# Notebook: a 64-residue minibinder against a Leuconostoc conjugal transfer protein

## The starting design and how it sat

The target was a conjugal transfer protein from Leuconostoc mesenteroides, possibly a single domain of it. Proteins of this class help move DNA between bacterial cells.

Target sequence: TEQDIVGHVGKIDQDHTNNATLASSDKVQDFVKAFSEKYVSSKASDMSLIMKEPEGLEGQYAVKSIDQINVSGSKDNMNIKYLLTLTDTETKLEHSEQITLTVSPKGSTYYVVKMIHTQGGLLN

Starting binder sequence: QRRYAYFFFGQGSSYRDIKEYFRETLRRMREKGVFSSVRIRRLYEMFGRYPELRRELEEFLRRR

A model of the two together, with the target as the first chain:
Amino acid sequence: TEQDIVGHVGKIDQDHTNNATLASSDKVQDFVKAFSEKYVSSKASDMSLIMKEPEGLEGQYAVKSIDQINVSGSKDNMNIKYLLTLTDTETKLEHSEQITLTVSPKGSTYYVVKMIHTQGGLLN
Amino acid sequence: QRRYAYFFFGQGSSYRDIKEYFRETLRRMREKGVFSSVRIRRLYEMFGRYPELRRELEEFLRRR
Repeated sequence: TEQDIVGHVGKIDQDHTNNATLASSDKVQDFVKAFSEKYVSSKASDMSLIMKEPEGLEGQYAVKSIDQINVSGSKDNMNIKYLLTLTDTETKLEHSEQITLTVSPKGSTYYVVKMIHTQGGLLN
Repeated sequence: QRRYAYFFFGQGSSYRDIKEYFRETLRRMREKGVFSSVRIRRLYEMFGRYPELRRELEEFLRRR
């Protein structure tokens, strides 16, 4: 059961309408990096200008890597999915999460309308 | 190889590996004496759906 839950994380997109070209764009890659670094370092209140439902990890974790960026959805509700590997800053243990951001355009960058963590039981 | 780094995404983490990661996390937290509210919240988010681990986490917090 636990293995099925973890294994099902890899079945991600039903609305795979746009593809790897957007995922490889510098704009999306730069945003994901900047957002993830701010997310792990911030209090939720510090994220209120860039997220509709703010949350933050207050420096308890650090970004180790960002991989497998995949973009789908529409130009007005773009979904950015990626693998976020975190190091626990106290224990030094590492784990990975699949992150899905729903974003909308905001000037030259994006505003995060929703953030989903796969570990939160997303598979069903 | 560090199977701990990828135990929750996509491929291959077993409940045994999840338990090992969880228990090692608690061991290191006890050793270092670190119990921030964000870390505790994350532990419930990551492991709380597993009844055995939830009980272990609650006992760990009660006895610290």

Every structure and outcome here was computed, by comparing the interface scores a structure prediction model gave to each design; nothing was measured.

In the starting model, the binder's first strand ran beside the target strand holding Leu93 to Gln98. Binder Ala5 hydrogen-bonded backbone to backbone with target Glu94, while Tyr6 lay against Ser96 and Phe7 against His95. From the first helix, Tyr21 covered Leu93 and His95, Glu24 touched Leu93, and Arg28 reached Thr91 and Leu93. Lys32 and Val34 sat near Glu90. The second helix brought Arg39 to Gln60 and Asp88, and Arg42 to His95 and Glu97, with Val38 over Leu57, Glu58 and Gln60.

Each round changed the best design so far, called the template. A substitution was carried forward only if the new design was predicted to be better.

## Round 1: histidine in place of Phe9, glutamine in place of Lys32

Phe9, in a binder loop, lay against the target's Ser96 and Gln98. Lys32, on the first helix, rested on Glu90. The predicted effect of the pair on binding, judged against the template, was a reduction, and neither substitution was kept.

The binder shifted, leaving His9 with only light contact to His117, Thr118 and Gly121. Gln32 stayed at Glu90 and hydrogen-bonded to its backbone. Glutamine lacks lysine's positive charge, which may have weakened the attraction to acidic Glu90, but the round could not separate the two changes.

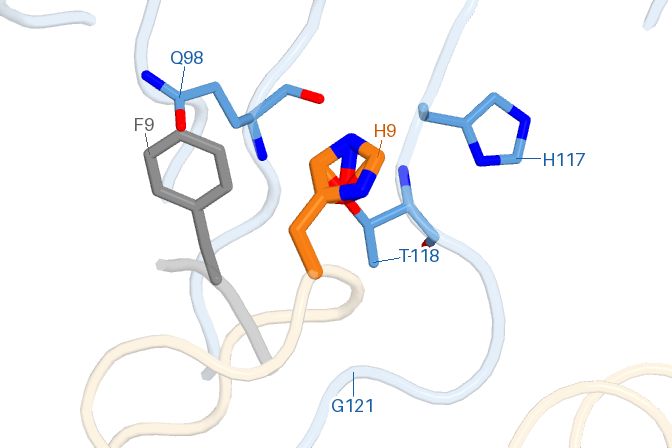
Histidine in place of Phe9, with target residues Gln98, His117, Thr118 and Gly121; the old side chain is gray, the new one orange and the target's residues blue. In every panel, a dashed line is a polar contact in that particular model; some don't hold up in repeat predictions, and the text doesn't count them.

## Round 2: leucine in place of Arg28, phenylalanine in place of Arg39

Arg28, on the first helix, hydrogen-bonded to the backbone of target Thr91 and lay along Leu93. Arg39, on the second, hydrogen-bonded to Gln60, formed a salt bridge with Asp88 and touched Glu90. Introduced into the template, the two substitutions produced a predicted loss in binding, so both arginines stayed.

Leu28 still covered Thr91 and Leu93 but had lost the hydrogen bond. Phe39 touched only Gln60, and Val34 came away from Glu90. An uncharged ring cannot form a salt bridge with Asp88, a likely part of the cost, though the double change hides each share.

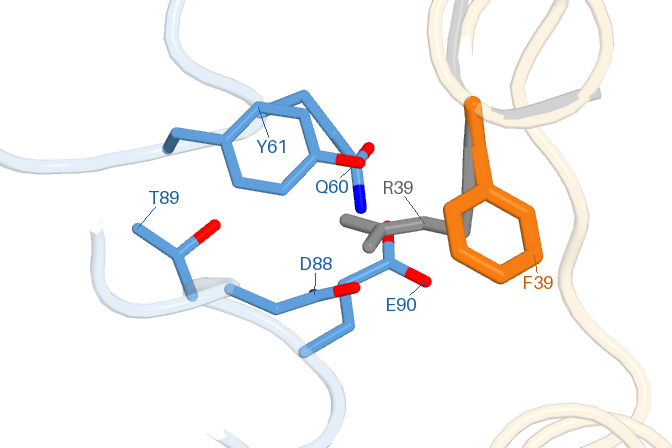
Phenylalanine in place of Arg39, with target residues Gln60, Tyr61, Asp88, Thr89 and Glu90.

## Round 3: asparagine in place of Phe8

Phe8, at the end of the binder's first strand, made only light contact with the target's Ser96 and Gln119. In silico, asparagine here was not expected to alter affinity, and the template was unchanged.

Asn8 had no lasting contact with the target. The binder shifted a little, and Arg39 gained contact with Gln60. The phenylalanine had been touching so little that its removal probably cost little.

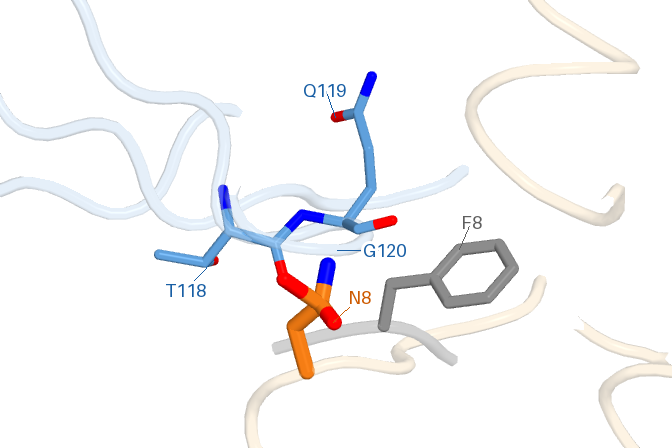
Asparagine in place of Phe8, with target residues Thr118, Gln119 and Gly120.

## Round 4: arginine in place of Ser13

Ser13 sat in the loop before the first helix, without lasting contact to the target. The affinity prediction for arginine at this position showed no departure from the template, which stood.

Arg13 found no lasting partner either, although the binder shifted and Arg39 again moved against Gln60. A longer, charged side chain probably adds little where it reaches nothing.

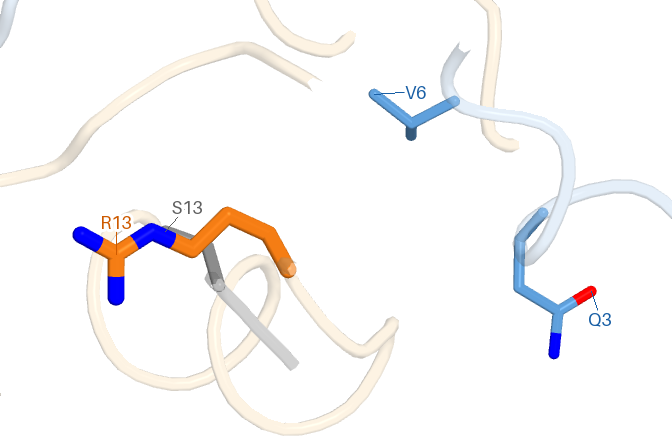
Arginine in place of Ser13, with target residues Gln3 and Val6.

## Round 5: glutamate in place of Phe9, glutamate in place of Gly10

Phe9 lay against the target's Ser96 and Gln98, while its neighbor Gly10 made no lasting contact. The predicted effect of the two glutamates on binding was neutral, and the template kept Phe9 and Gly10.

After a shift in the binder, Glu9 lightly met Gly120 and Asn124, and Glu10 lightly met Gln98. Phe9's contacts were gone without a predicted penalty, so they may matter less than they appear to, unless Glu10 made up for them.

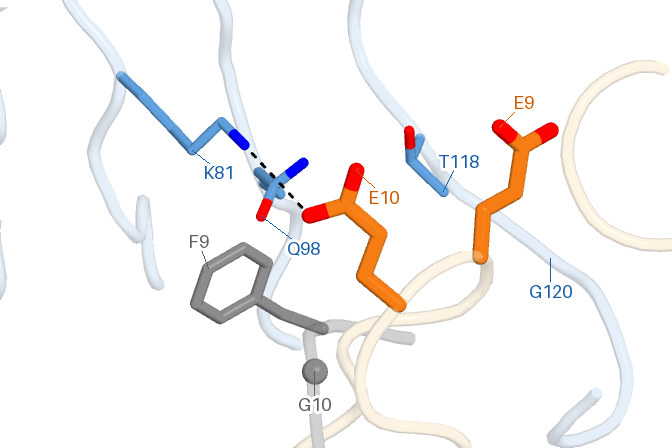
Glutamate in place of Phe9 and of Gly10, with target residues Lys81, Gln98, Thr118 and Gly120.

## Round 6: methionine in place of Gly10

Gly10, in the same loop, had no lasting contact with the target. Introduced into the template, methionine produced no net change in predicted binding and was not carried forward.

Met10 lay against Leu122 and hydrogen-bonded backbone to backbone with Gly121. Tyr4 also moved onto Lys92 as the binder shifted. These extra contacts did not translate into a predicted gain, and the model does not show why.

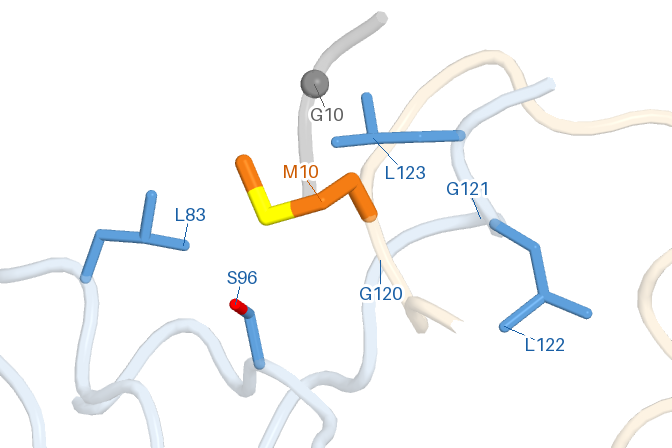
Methionine in place of Gly10, with target residues Leu83, Ser96, Gly120, Gly121, Leu122 and Leu123.

## Round 7: valine in place of Thr25

Thr25, on the first helix, only grazed the target's Thr91 and Leu93. In silico, valine here was expected to raise affinity, and it was carried forward into a new template.

Val25 now sat firmly against Leu93. With a shift in the binder, Tyr21 gained a hydrogen bond to the backbone of Glu94, and Glu20 and Glu24 came against Ile5. Arg39 lost its hydrogen bond to the backbone of Gln60. The likeliest reason for the gain is that valine, lacking threonine's hydroxyl, suits a greasy neighbor such as leucine better.

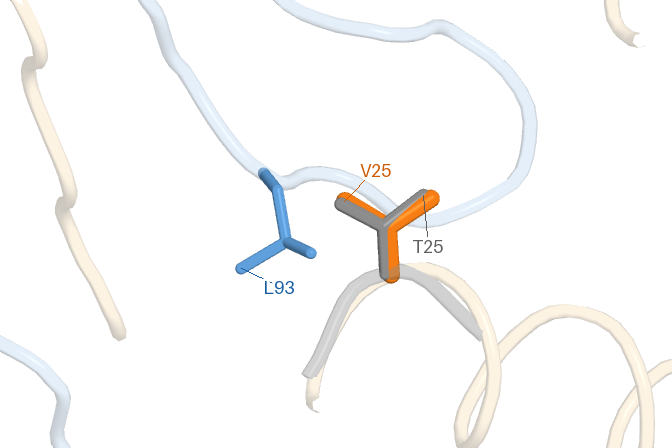
Valine in place of Thr25, with target residue Leu93.

## Round 8: threonine in place of Phe7, serine in place of Arg28

In the valine-bearing template, Phe7 on the first strand had only slight contact with the target's Ser96. Arg28 still hydrogen-bonded to the backbone of Thr91 and lay along Leu93. The affinity prediction for the pair was a steep decline from the template, and both were dropped.

Thr7 made no lasting contact, and Ser28 kept only Thr91. Lys32 gained a hydrogen bond to the backbone of Glu90, but Glu20 and Glu24 left Ile5. Both new side chains are much smaller than the old ones, so lost contact area may be to blame; which position mattered more remained open.

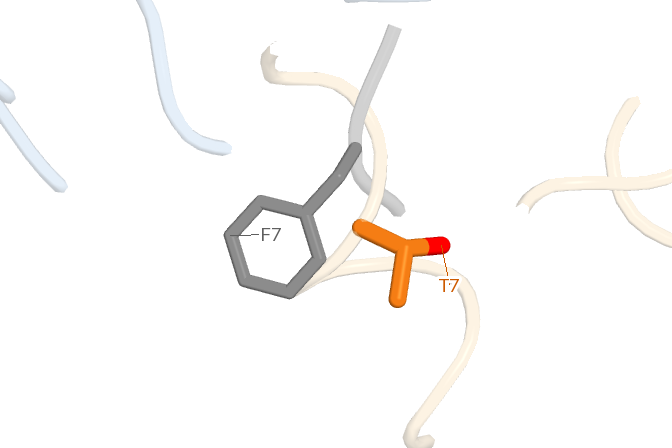
Threonine in place of Phe7, with no target residue close enough to be drawn.

## Round 9: valine in place of Ile18

Ile18, near the start of the first helix, brushed the target's Gly121. Judged against the template, the predicted effect of valine on binding was neutral, and Ile18 remained.

Val18 no longer touched the target in any lasting way, and Glu20 left Ile5. Valine is only slightly smaller than isoleucine and equally nonpolar, so a small effect at such a marginal contact is unsurprising.

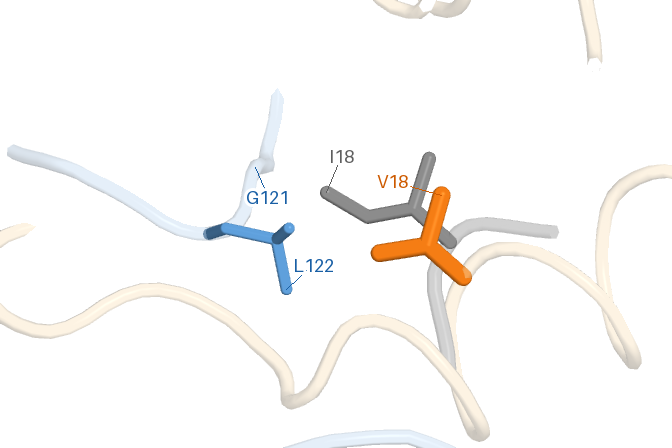
Valine in place of Ile18, with target residues Gly121 and Leu122.

## Round 10: glutamate in place of Arg28

This round changed Arg28 alone, with its hydrogen bond to the backbone of Thr91 and its contacts with Thr91 and Leu93. Introduced into the template, glutamate produced a predicted loss in binding, and the arginine was kept.

Glu28 still lay against Thr91 and Leu93, but without the hydrogen bond. Glu20 and Glu24 also lost contact with Ile5. The charge had been reversed, yet the contacts do not settle which of these changes was responsible.

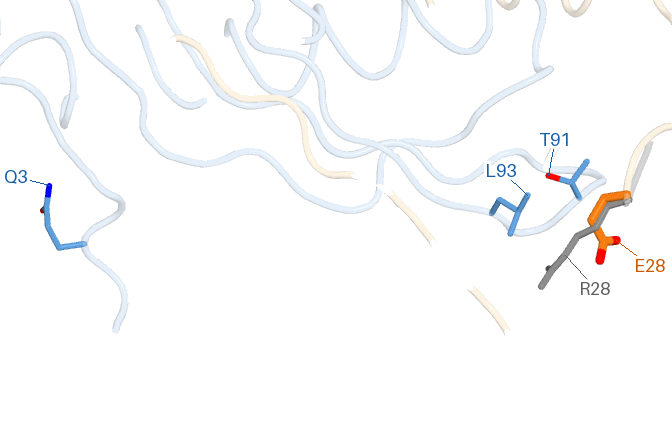
Glutamate in place of Arg28, with target residues Gln3, Thr91 and Leu93.

## Round 11: phenylalanine in place of Arg2

Arg2, in the binder's N-terminal tail, formed a salt bridge with the target's Glu2. In silico, phenylalanine was not expected to alter affinity, and the template stayed in place.

Phe2 kept contact with Glu2 but could not keep the salt bridge. Elsewhere, Arg39 recovered its hydrogen bond to the backbone of Gln60. The lost charge pair was probably worth little, or was offset by other small changes.

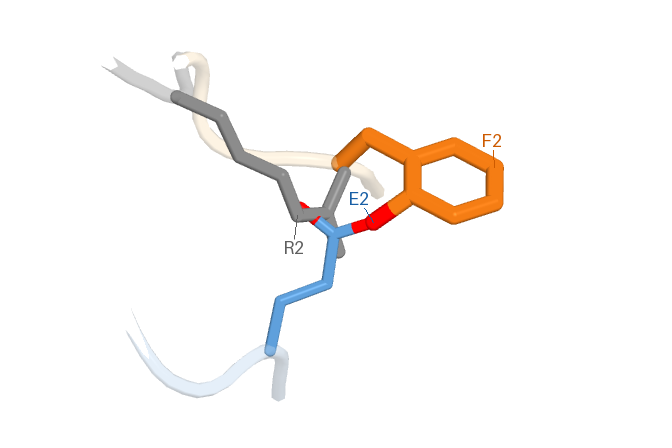
Phenylalanine in place of Arg2, with target residue Glu2.

## Round 12: threonine in place of Ser36

Ser36, in the loop between the binder's two helices, hydrogen-bonded to the target's Gln60. The affinity prediction for threonine was an improvement over the template. Thr36 therefore joined Val25 in a new template.

Thr36 kept the hydrogen bond and also lay against Gln60. Arg39 regained its hydrogen bond to that residue's backbone, and Gln11 came against Leu123. Threonine is serine plus a methyl group, and that small addition probably supplied the extra contact.

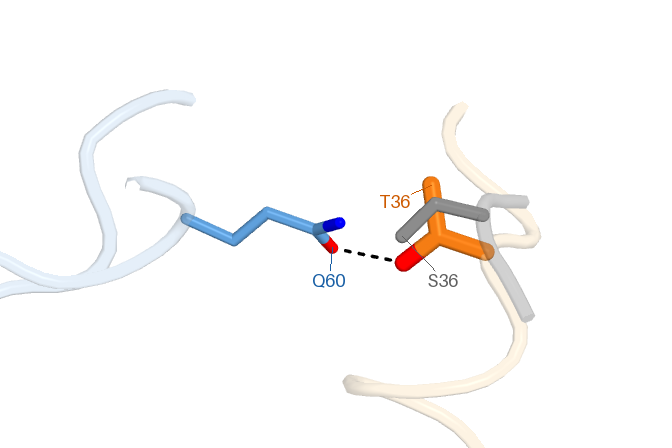
Threonine in place of Ser36, with target residue Gln60.

## Round 13: glutamate in place of Arg28

The substitution from round 10 was repeated on the template that now carried Thr36. Arg28 had the same contacts as before: Thr91, including its backbone, and Leu93. This time the predicted effect on binding was neutral, and Arg28 stayed.

Glu28 again touched Thr91 and Leu93 without the hydrogen bond. The binder shifted, and three contacts disappeared: Arg2 with Asp4, Tyr4 with Ile5, and Gln11 with Leu123. Losing the hydrogen bond therefore did not always carry a predicted cost. The contacts do not explain why the background mattered.

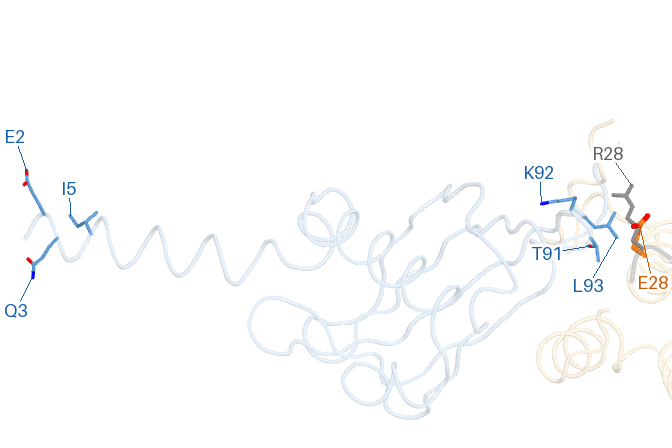
Glutamate in place of Arg28, with target residues Glu2, Gln3, Ile5, Thr91, Lys92 and Leu93.

## Round 14: phenylalanine in place of Tyr6, proline in place of Met46

Tyr6, on the first strand, lay against the target's Gly7 and hydrogen-bonded backbone to backbone with Ser96. Met46, on the second helix, touched His95 and Gln119. Introduced into the template, the pair produced no net change in predicted binding, and neither was adopted.

Phe6 lay against Ile5 and Glu94, while Pro46 kept Gln119 and lost His95. Tyr4, Phe8 and Gln11 lost contacts with Ile5, Gln119 and Leu123 respectively. Phenylalanine keeps tyrosine's aromatic ring, which may have softened the change, though compensation between the two positions cannot be excluded.

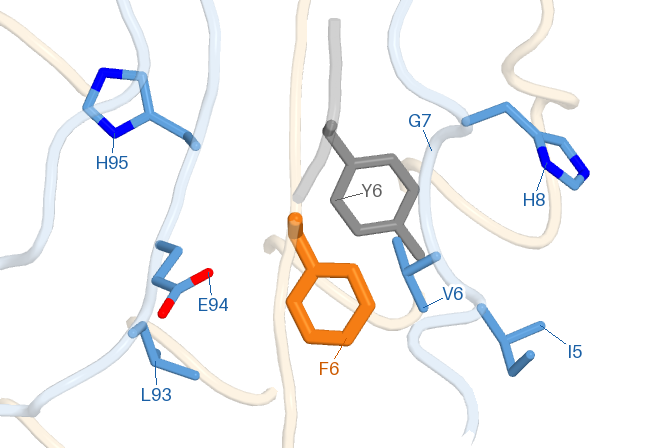
Phenylalanine in place of Tyr6, with target residues Ile5, Val6, Gly7, His8, Leu93, Glu94 and His95.

## Round 15: asparagine in place of Phe8, glutamate in place of Arg28

In this template Phe8 lay against the target's His95, Gln119 and Gly120, with backbone-to-backbone hydrogen bonds to Ser96, Gly120 and Gly121. Arg28 held Thr91 and Leu93 as before. In silico, the pair was expected to raise affinity, and both substitutions were carried forward alongside Val25 and Thr36.

Asn8 now rested on Gln98, and Glu28 kept Thr91 and Leu93. As the binder shifted, Arg41 hydrogen-bonded to the backbone of Gly56 and Arg42 to His117. Glu45 ended up near Glu55, an unfavorable pairing of like charges. Contacts by Arg2, Tyr4 and Gln11 were lost. Glutamate alone had been neutral on this same template, so the gain appeared only with Asn8 present. Asparagine alone was not tried here, so the credit belongs to the pair, perhaps through the new arginine contacts.

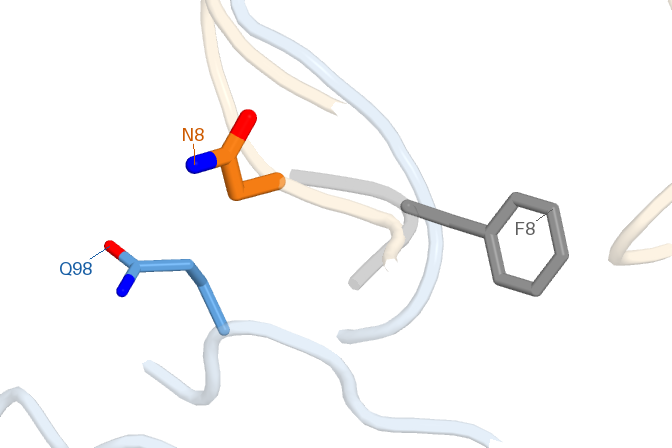
Asparagine in place of Phe8, with target residue Gln98.

## Round 16: serine in place of Thr36

Thr36 hydrogen-bonded to the target's Gln60 and lay against it. The affinity prediction for a return to serine was a steep decline from the template, so threonine stayed.

Ser36 kept the hydrogen bond but lost the added contact with Gln60. This was round 12 in reverse, on a later background, and it again points to threonine's methyl group as the likely difference.

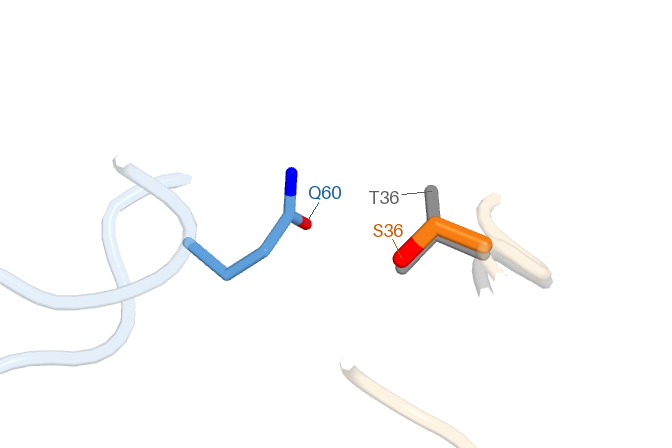
Serine in place of Thr36, with target residue Gln60.

## Round 17: threonine in place of Arg39

Arg39 hydrogen-bonded to the side chain and backbone of the target's Gln60, formed a salt bridge with Asp88 and lay against Glu90. The predicted effect of threonine on binding was a large reduction, and Arg39 was retained.

Thr39 had no lasting contact with the target, and the model placed the binder differently. Threonine is short and uncharged, so it could not replace the arginine's salt bridge, a likely reason for the loss.

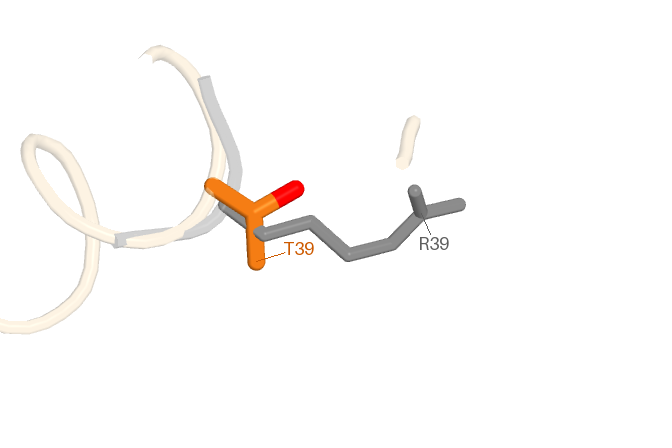
Threonine in place of Arg39, with no target residue close enough to be drawn.

## Round 18: isoleucine in place of Tyr21

Tyr21, on the first helix, covered the target's Leu93, Glu94 and His95 and hydrogen-bonded to the backbone of Glu94. Introduced into the template, isoleucine produced a large predicted loss in binding, and the tyrosine was kept.

Ile21 made no lasting contact. Lys32 moved against Thr91 and Arg39 against Tyr61, but these did not make up the difference. Isoleucine has neither an aromatic ring nor a hydroxyl, so it probably could not replace either the broad contact or the hydrogen bond.

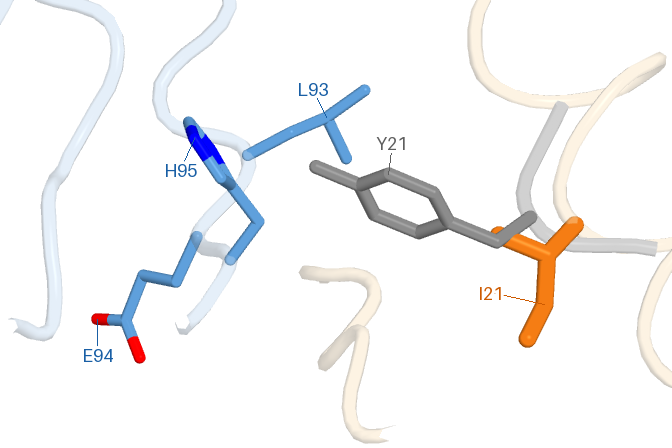
Isoleucine in place of Tyr21, with target residues Leu93, Glu94 and His95.

## The final design

The best design overall was the template from round 15. It differed from the start by Asn8, Val25, Glu28 and Thr36, and was predicted to bind far better than the starting design.

Final binder sequence: QRRYAYFNFGQGSSYRDIKEYFREVLREMREKGVFTSVRIRRLYEMFGRYPELRRELEEFLRRR

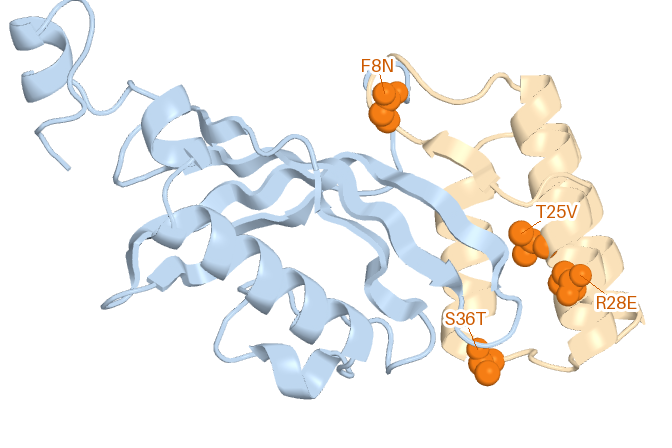
The whole final complex, with the target pale blue, the binder pale orange and the side chains that differ from the start shown as orange spheres.

## What this target wants from a binder

The predictions favor a binder strand running beside target residues Glu94 to Gln98. In the final model Arg3, Ala5 and Phe7 made backbone-to-backbone hydrogen bonds there. Position 7 probably needs a large nonpolar side chain, though its only test was paired with a change at position 28.

Beside that strand, Leu93 favored a nonpolar partner, which valine at position 25 supplied. Position 21 called for an aromatic side chain with a hydroxyl, able to cover Leu93 to His95 and reach the backbone of Glu94.

Around Gln60, Asp88 and Glu90, the predictions favor a long, positively charged side chain at position 39; neither phenylalanine, tested alongside another change, nor threonine served. Position 36 favored threonine over serine in both directions. Arg42, facing Glu97 and His95, looked well matched by charge but was never tested.

Position 28 depended on its surroundings: glutamate was unfavorable, then neutral, then part of a favorable pair with Asn8. Positions 2, 13 and 18 tolerated the single changes tried, as did position 10 with methionine. Position 9 remained uncertain, since both of its tests were paired.

The predictions advise against shortening or neutralizing Arg39, removing the aromatic ring at position 21, or trimming Thr36. They also caution against counting contacts as proof of a gain, since several new ones came with no predicted benefit.